Engineer: The target is the periplasmic mercury ion-binding protein from Pseudomonadota.

Target sequence: MARLPIFLALAFLVSPHAASAAERTVTLTVDNMYCEACPYMVKKAIEHVSGVSKVTVSFKDKTAVVVFDDAKAGVKDLTSAATNAGFPSALKS

Starting minibinder sequence: SLSRAEKAQRLMRAVHRAEQDEAARDSMIRLHERVLRRKNPGRPPKVPAGASRRERFKALLEQAIDQGLFQDLADDLQ

Here is the predicted structure of the unmutated complex.
């Protein structure tokens, strides 16, 4: 009676326990947002990093909140993307 | 020669200037149109009918940024 059918094991195989799907959220400081278009430019620069799924930029707070797959990208990839788009960026401590 | 980050900061300052000054805006419109035409041969950039120069600038900027053309814009600024 304690034997689980092989079908349960197969269901787990087709539902990957997505070790590669580890979503992480970080907040970055973002400097040099002086222009009306700057938040849009920051958002798009970070979104082009592979593994990024959502970017929320706050012009008031000078921050970007980034949701990403940390198997595909690291924090340095995110800060470098913003910095290379003209917006010096760092992980907020 | 300027680094990637320095070229991008120059672009950001030029965008800011274009938001405030009509002559700078015209220059940035021409820059964005040139880059977009080069990257999209045979397909003119999309601008709303009757758009002001300010609206044209924003539309062209957003199209170029949506296509990831940050460095293309920054390189052509010189």

Analyst: Every structure and binding effect discussed here is computed, not measured.

Engineer: The binder's F70, in helix 4, rests against the target's M41, K44, A45 and A85. Would F70W hurt the binder's grip?

Analyst: No, predicted binding holds about steady. Tryptophan keeps the target's K44, A45 and A85 and trades M41 for H48, apparently an even exchange. F70 stays.

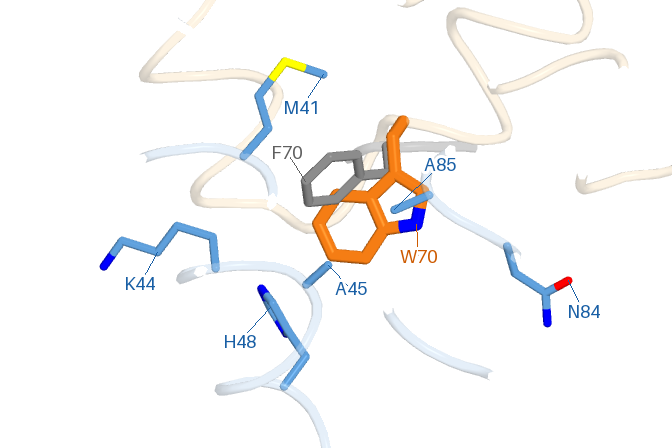
F70W beside target M41, K44, A45, H48 and A85, with the old side chain gray, the new one orange and target residues blue. In every panel, a dashed line is a polar contact in that particular model; the discussion ignores those that don't recur across predictions.

Engineer: A5 in helix 1 grazes the target's T83, N84 and G86, and Q71 in helix 4 hydrogen-bonds to the target's N84 backbone. A5P/Q71L: keep or toss?

Analyst: Toss; predicted binding worsens. Leucine cannot make that hydrogen bond, and the binder's F70 slips off target K44 and A45. Proline adds no contact and may strain the helix, so either mutation could be responsible.

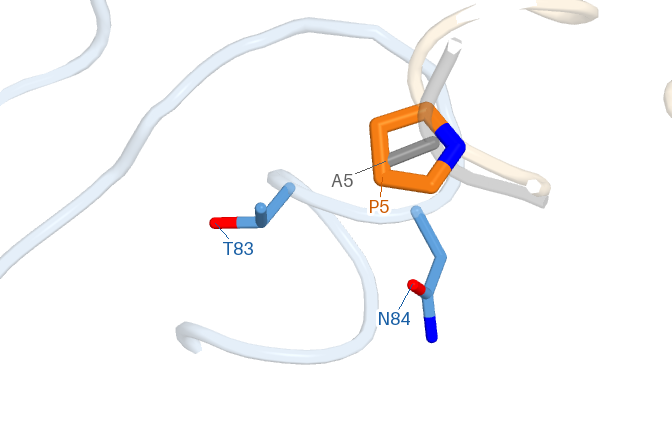
A5P near target T83 and N84.

Engineer: H16 in helix 1 lies against the target's loop residues Y34 and C35. Tell me what H16N does to affinity.

Analyst: It lowers predicted affinity sharply. Asparagine keeps target Y34 and hydrogen-bonds to N32 and the C35 backbone, but other contacts shift, and the binder's E19 loses its bond to the target's A37 backbone. The shorter side chain may gain its bonds by pulling the binder out of position.

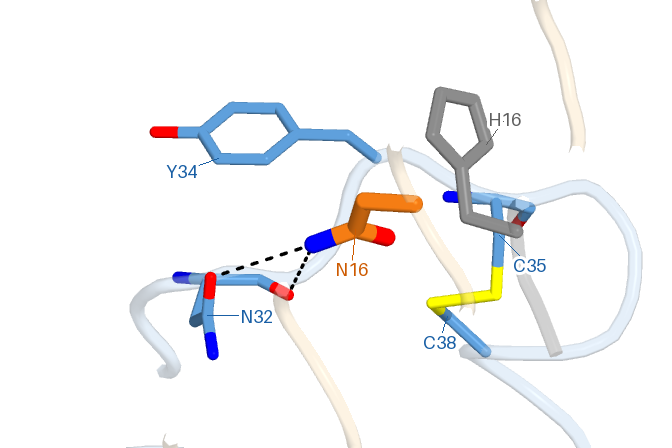
H16N among target N32, Y34, C35 and C38.

Engineer: In helix 1, Q9 touches target G86, and M12 touches target N32 and F87. So if I introduce Q9T/M12Y, does binding go down?

Analyst: Yes, it is predicted to drop. Threonine hydrogen-bonds to target N32, while tyrosine reaches target C38, M41, G86 and F87 and bonds to the A85 backbone. However, the binder's A8 loses target A85, and its F70 loses target M41 and K44. The pair seems to displace useful packing.

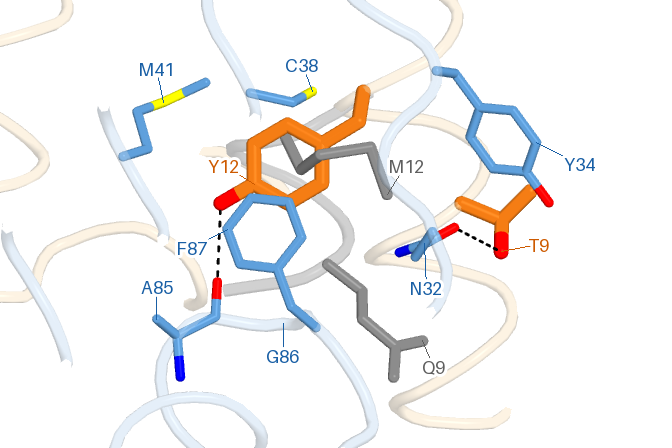
Q9T/M12Y with target N32, Y34, C38, M41, A85, G86 and F87.

Engineer: I65 in helix 3 sits against the target's helical Y40, M41 and K44. Would I65L hurt the grip?

Analyst: No, it is predicted to improve it. Leucine keeps those neighbors, and its backbone gains a hydrogen bond to target H48, although the binder's F70 loses target K44 and A45. Leucine branches farther from the backbone, which may let the helix settle better. This candidate becomes the best design so far.

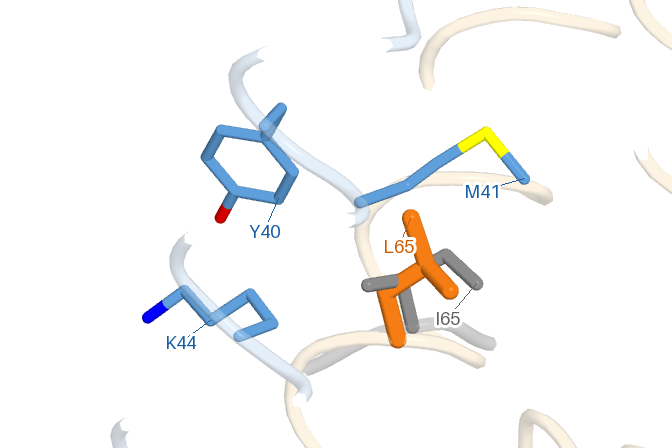
I65L against target Y40, M41 and K44.

Engineer: R4 in helix 1 contacts target N84. R4K, on top of I65L: keep or toss?

Analyst: Either; computed binding is about the same. Lysine also touches N84, and one long, positive side chain seems to serve as well as another. R4 stays.

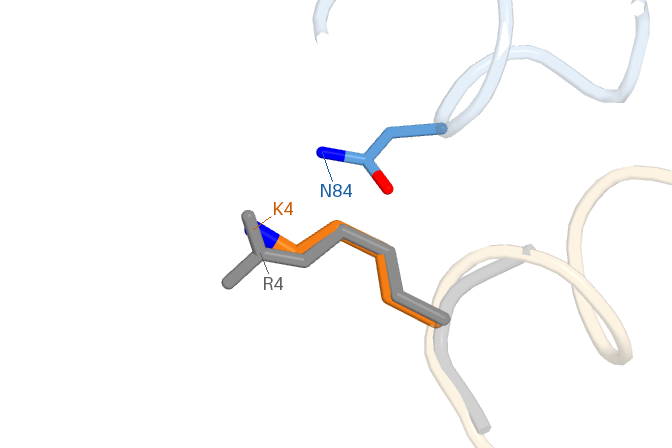
R4K beside target N84.

Engineer: A5 skims target T83, N84 and G86. D66 in helix 3 hydrogen-bonds to target Y40, forms a salt bridge with K44 and bonds through its own backbone to H48. Tell me what A5I/D66W does to affinity.

Analyst: Predicted affinity falls steeply, and the binder can no longer be placed reliably, so new contacts are unknown. Losing the charge that pairs with target K44 is a plausible cause, but A5I may contribute.

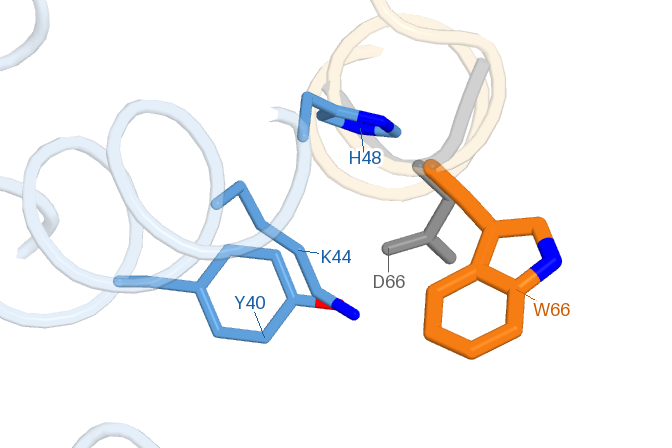
D66W laid onto the earlier design's pose, with target Y40, K44 and H48.

Engineer: L61 in helix 3 only brushes target A37. If I introduce L61H, does binding go down?

Analyst: Yes, a large drop is predicted. Histidine contacts target M41 instead. A polar ring may be costly in this greasy spot, though the contacts alone don't explain so large a loss.

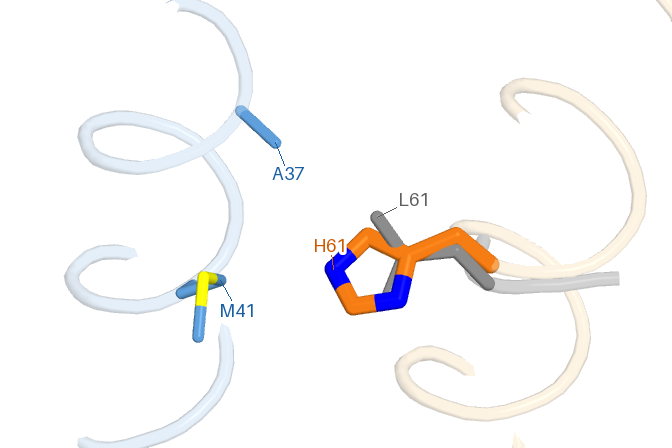
L61H near target A37 and M41.

Engineer: E19 in helix 1 touches target C35 and E36 and hydrogen-bonds to the backbone of E36 and A37, despite E36's like charge. Would E19D hurt the grip?

Analyst: Yes, it is expected to weaken it greatly, and no dependable pose emerges. Aspartate keeps the charge but is a carbon shorter, so it probably cannot reach the backbone NH groups where the target's helix begins.

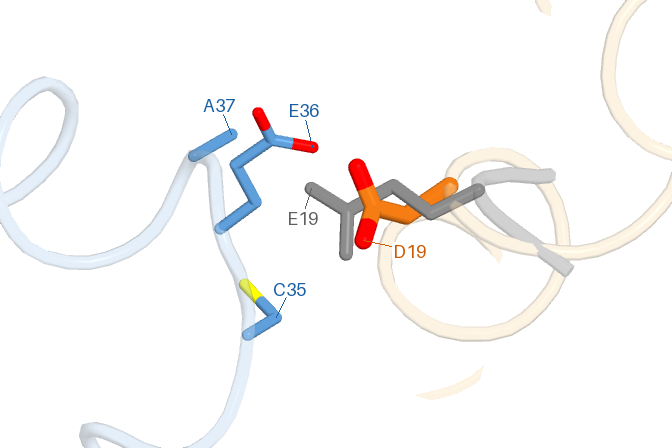
E19D with target C35, E36 and A37.

Engineer: V15 in helix 1 leans on target M41. V15F: keep or toss?

Analyst: Toss; modelled binding is far worse, and the binder's placement becomes uncertain. Phenylalanine is also hydrophobic, so the likelier problem is a ring too large for the space.

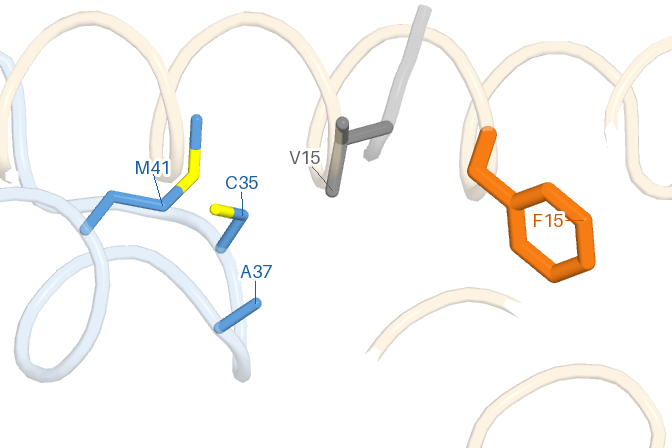
V15F laid onto the earlier design's pose, with target C35, A37 and M41.

Engineer: E62 in helix 3 rests on target Y40, while Q71 now has no stable target contact. Tell me what E62Q/Q71N does to affinity.

Analyst: It leaves predicted affinity about unchanged. Glutamine still rests on Y40 and asparagine finds no steady partner, though the binder's D66 loses its backbone bond to target H48. The charge at position 62 appears dispensable. Neither mutation is carried forward.

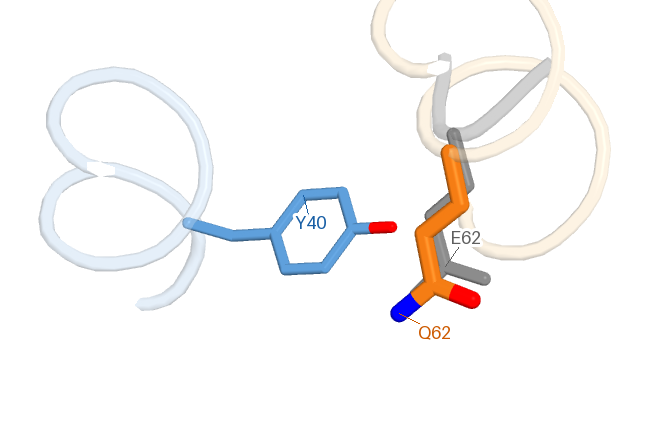
E62Q beside target Y40.

Engineer: Back to L61 and its light touch on target A37. If I introduce L61F, does binding go down?

Analyst: Yes, predicted binding drops. The ring contacts target A37, Y40 and M41, but touching more need not mean fitting better. With histidine also losing, the site may prefer leucine's shape to a flat ring.

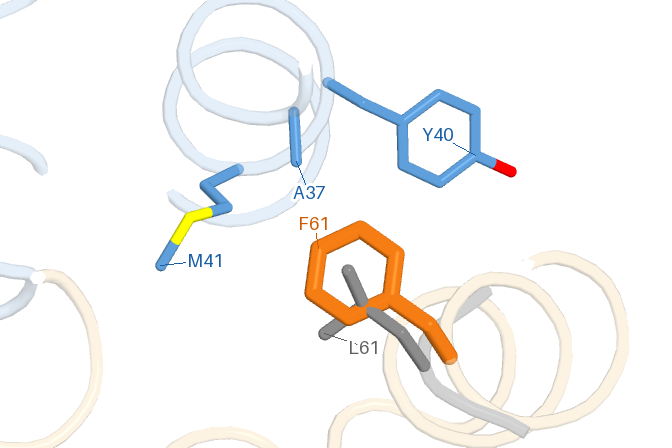
L61F among target A37, Y40 and M41.

Engineer: In helix 1, A5 grazes target T83, N84 and G86, and R13 grazes target Y34. Would A5K/R13Q hurt the grip?

Analyst: No, binding is expected to hold steady. Lysine skims target T83 and N84, glutamine skims Y34, and the binder's Q9 loses target G86. Both mutated positions seem peripheral, and the best design so far stays as it is.

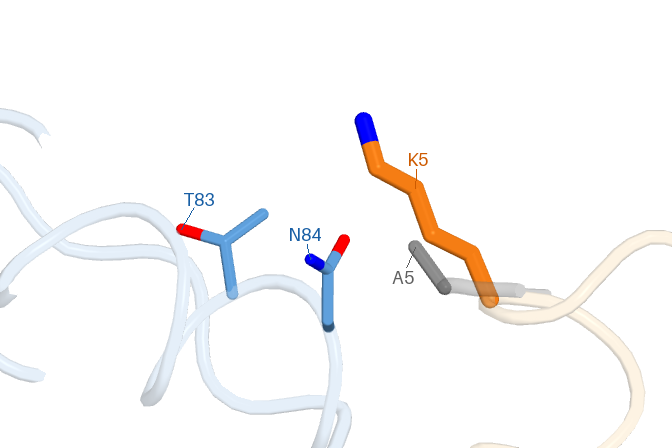
A5K near target T83 and N84.

Engineer: L65 contacts target Y40, M41 and K44, with a backbone bond to H48, and F70 contacts target M41 and A85. L65M/F70N: keep or toss?

Analyst: Keep; predicted binding improves, making this the best design so far. Methionine retains all of leucine's contacts, asparagine touches only target A85, and the binder's L61 settles onto target A37. Flexible methionine may fit more snugly, but this candidate alone cannot separate the mutations.

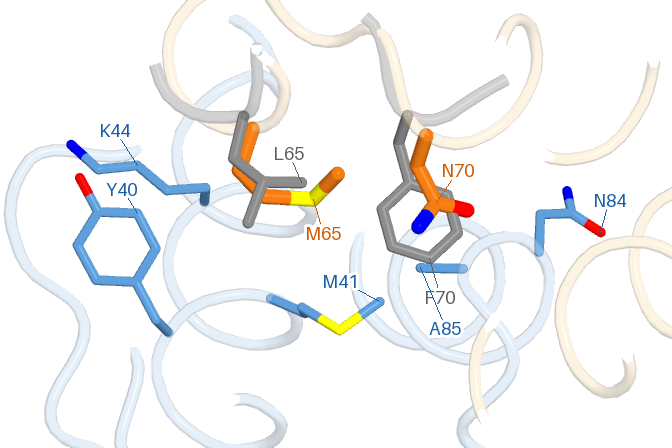
L65M/F70N with target Y40, M41, K44, N84 and A85.

Engineer: M65 now holds that patch of target Y40, M41 and K44. Its backbone bonds to target H48, as does that of the binder's loop residue G68. Tell me what M65Y/G68H does to affinity.

Analyst: It lowers computed affinity greatly. Tyrosine keeps target M41 and bonds to the A85 backbone but leaves Y40 and K44. Histidine touches target H48, yet both backbone bonds to it vanish, and helix 1's contacts shift. Bulk at either position may push the binder off its seat.

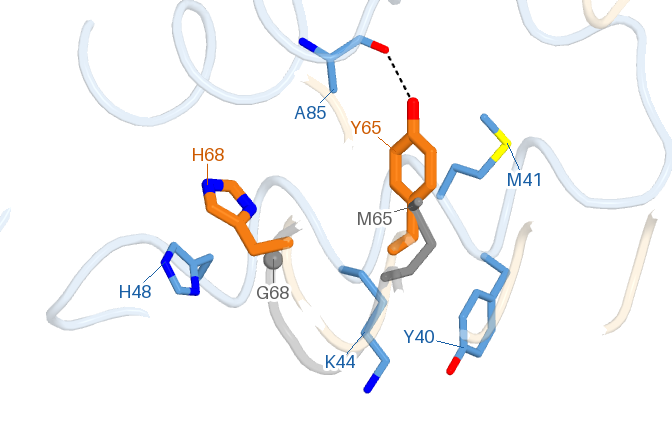
M65Y/G68H with target Y40, M41, K44, H48 and A85.

Engineer: E19 still bonds to the backbone of target E36 and A37, close to E36's negative charge. If I introduce E19L, does binding go down?

Analyst: Yes, predicted binding falls sharply. Leucine touches only target C35, removing the charge repulsion but also the hydrogen bonds. Together with E19D, this suggests the site needs both glutamate's reach and its ability to accept those bonds.

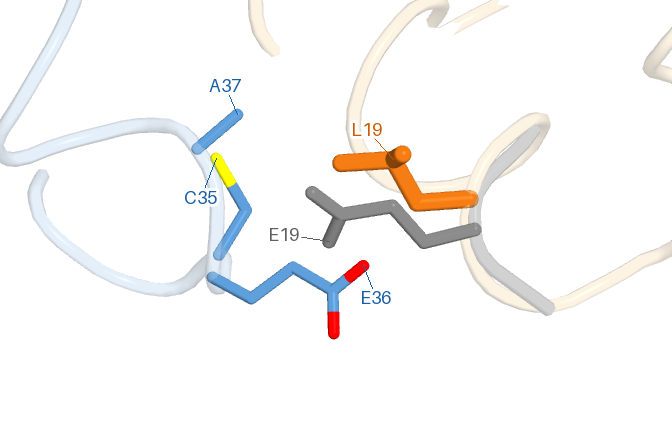
E19L with target C35, E36 and A37.

Engineer: R4 now just brushes target N84, and N70 touches target A85. Would R4K/N70F hurt the grip?

Analyst: No, modelled binding holds about steady, so neither mutation is adopted. Lysine brushes target N84, and phenylalanine spreads over target M41, K44, A45 and A85 without evident benefit. Since R4K alone is also neutral, the gain from L65M/F70N probably comes mainly from methionine.

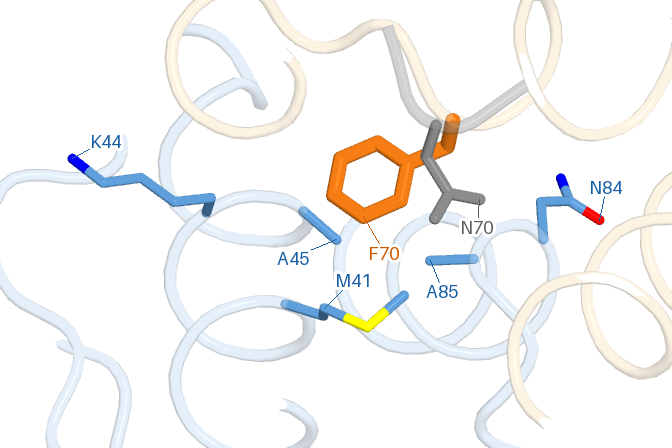
N70F beside target M41, K44, A45, N84 and A85.

Engineer: Which design is best overall?

Analyst: The one carrying I65M/F70N relative to the start, reached by way of I65L. It is predicted to bind far better than the starting design, with a confidently modelled interface.

Final sequence: SLSRAEKAQRLMRAVHRAEQDEAARDSMIRLHERVLRRKNPGRPPKVPAGASRRERFKALLEQAMDQGLNQDLADDLQ

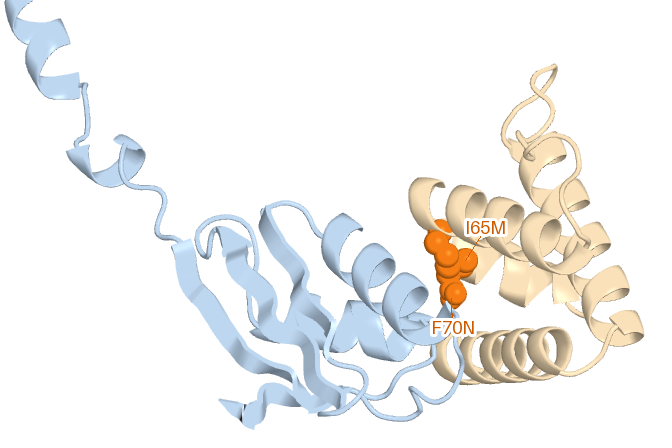
The final complex, with the target pale blue, the binder pale orange and the changed side chains, M65 and N70, as orange spheres.

Engineer: What does this target want from a binder?

Analyst: In helix 1, the predictions favor glutamate at 19 to reach the target's E36 and A37 backbone, histidine at 16 against target Y34 and C35, and compact valine at 15 against target M41. In helix 3, they favor leucine at 61 and a nonaromatic, hydrophobic side chain at 65, apparently best as methionine, against target Y40, M41 and K44, with the nearby binder backbone bonding to target H48. The binder's M12, D66 and G68 also look worth preserving, though each is changed only alongside another mutation.

Binder positions 4, 13, 62 and 70 tolerate the replacements tried. The predictions argue against shortening E19 or making it hydrophobic, putting rings at 15 or 61, and adding contacts at the expense of existing backbone hydrogen bonds.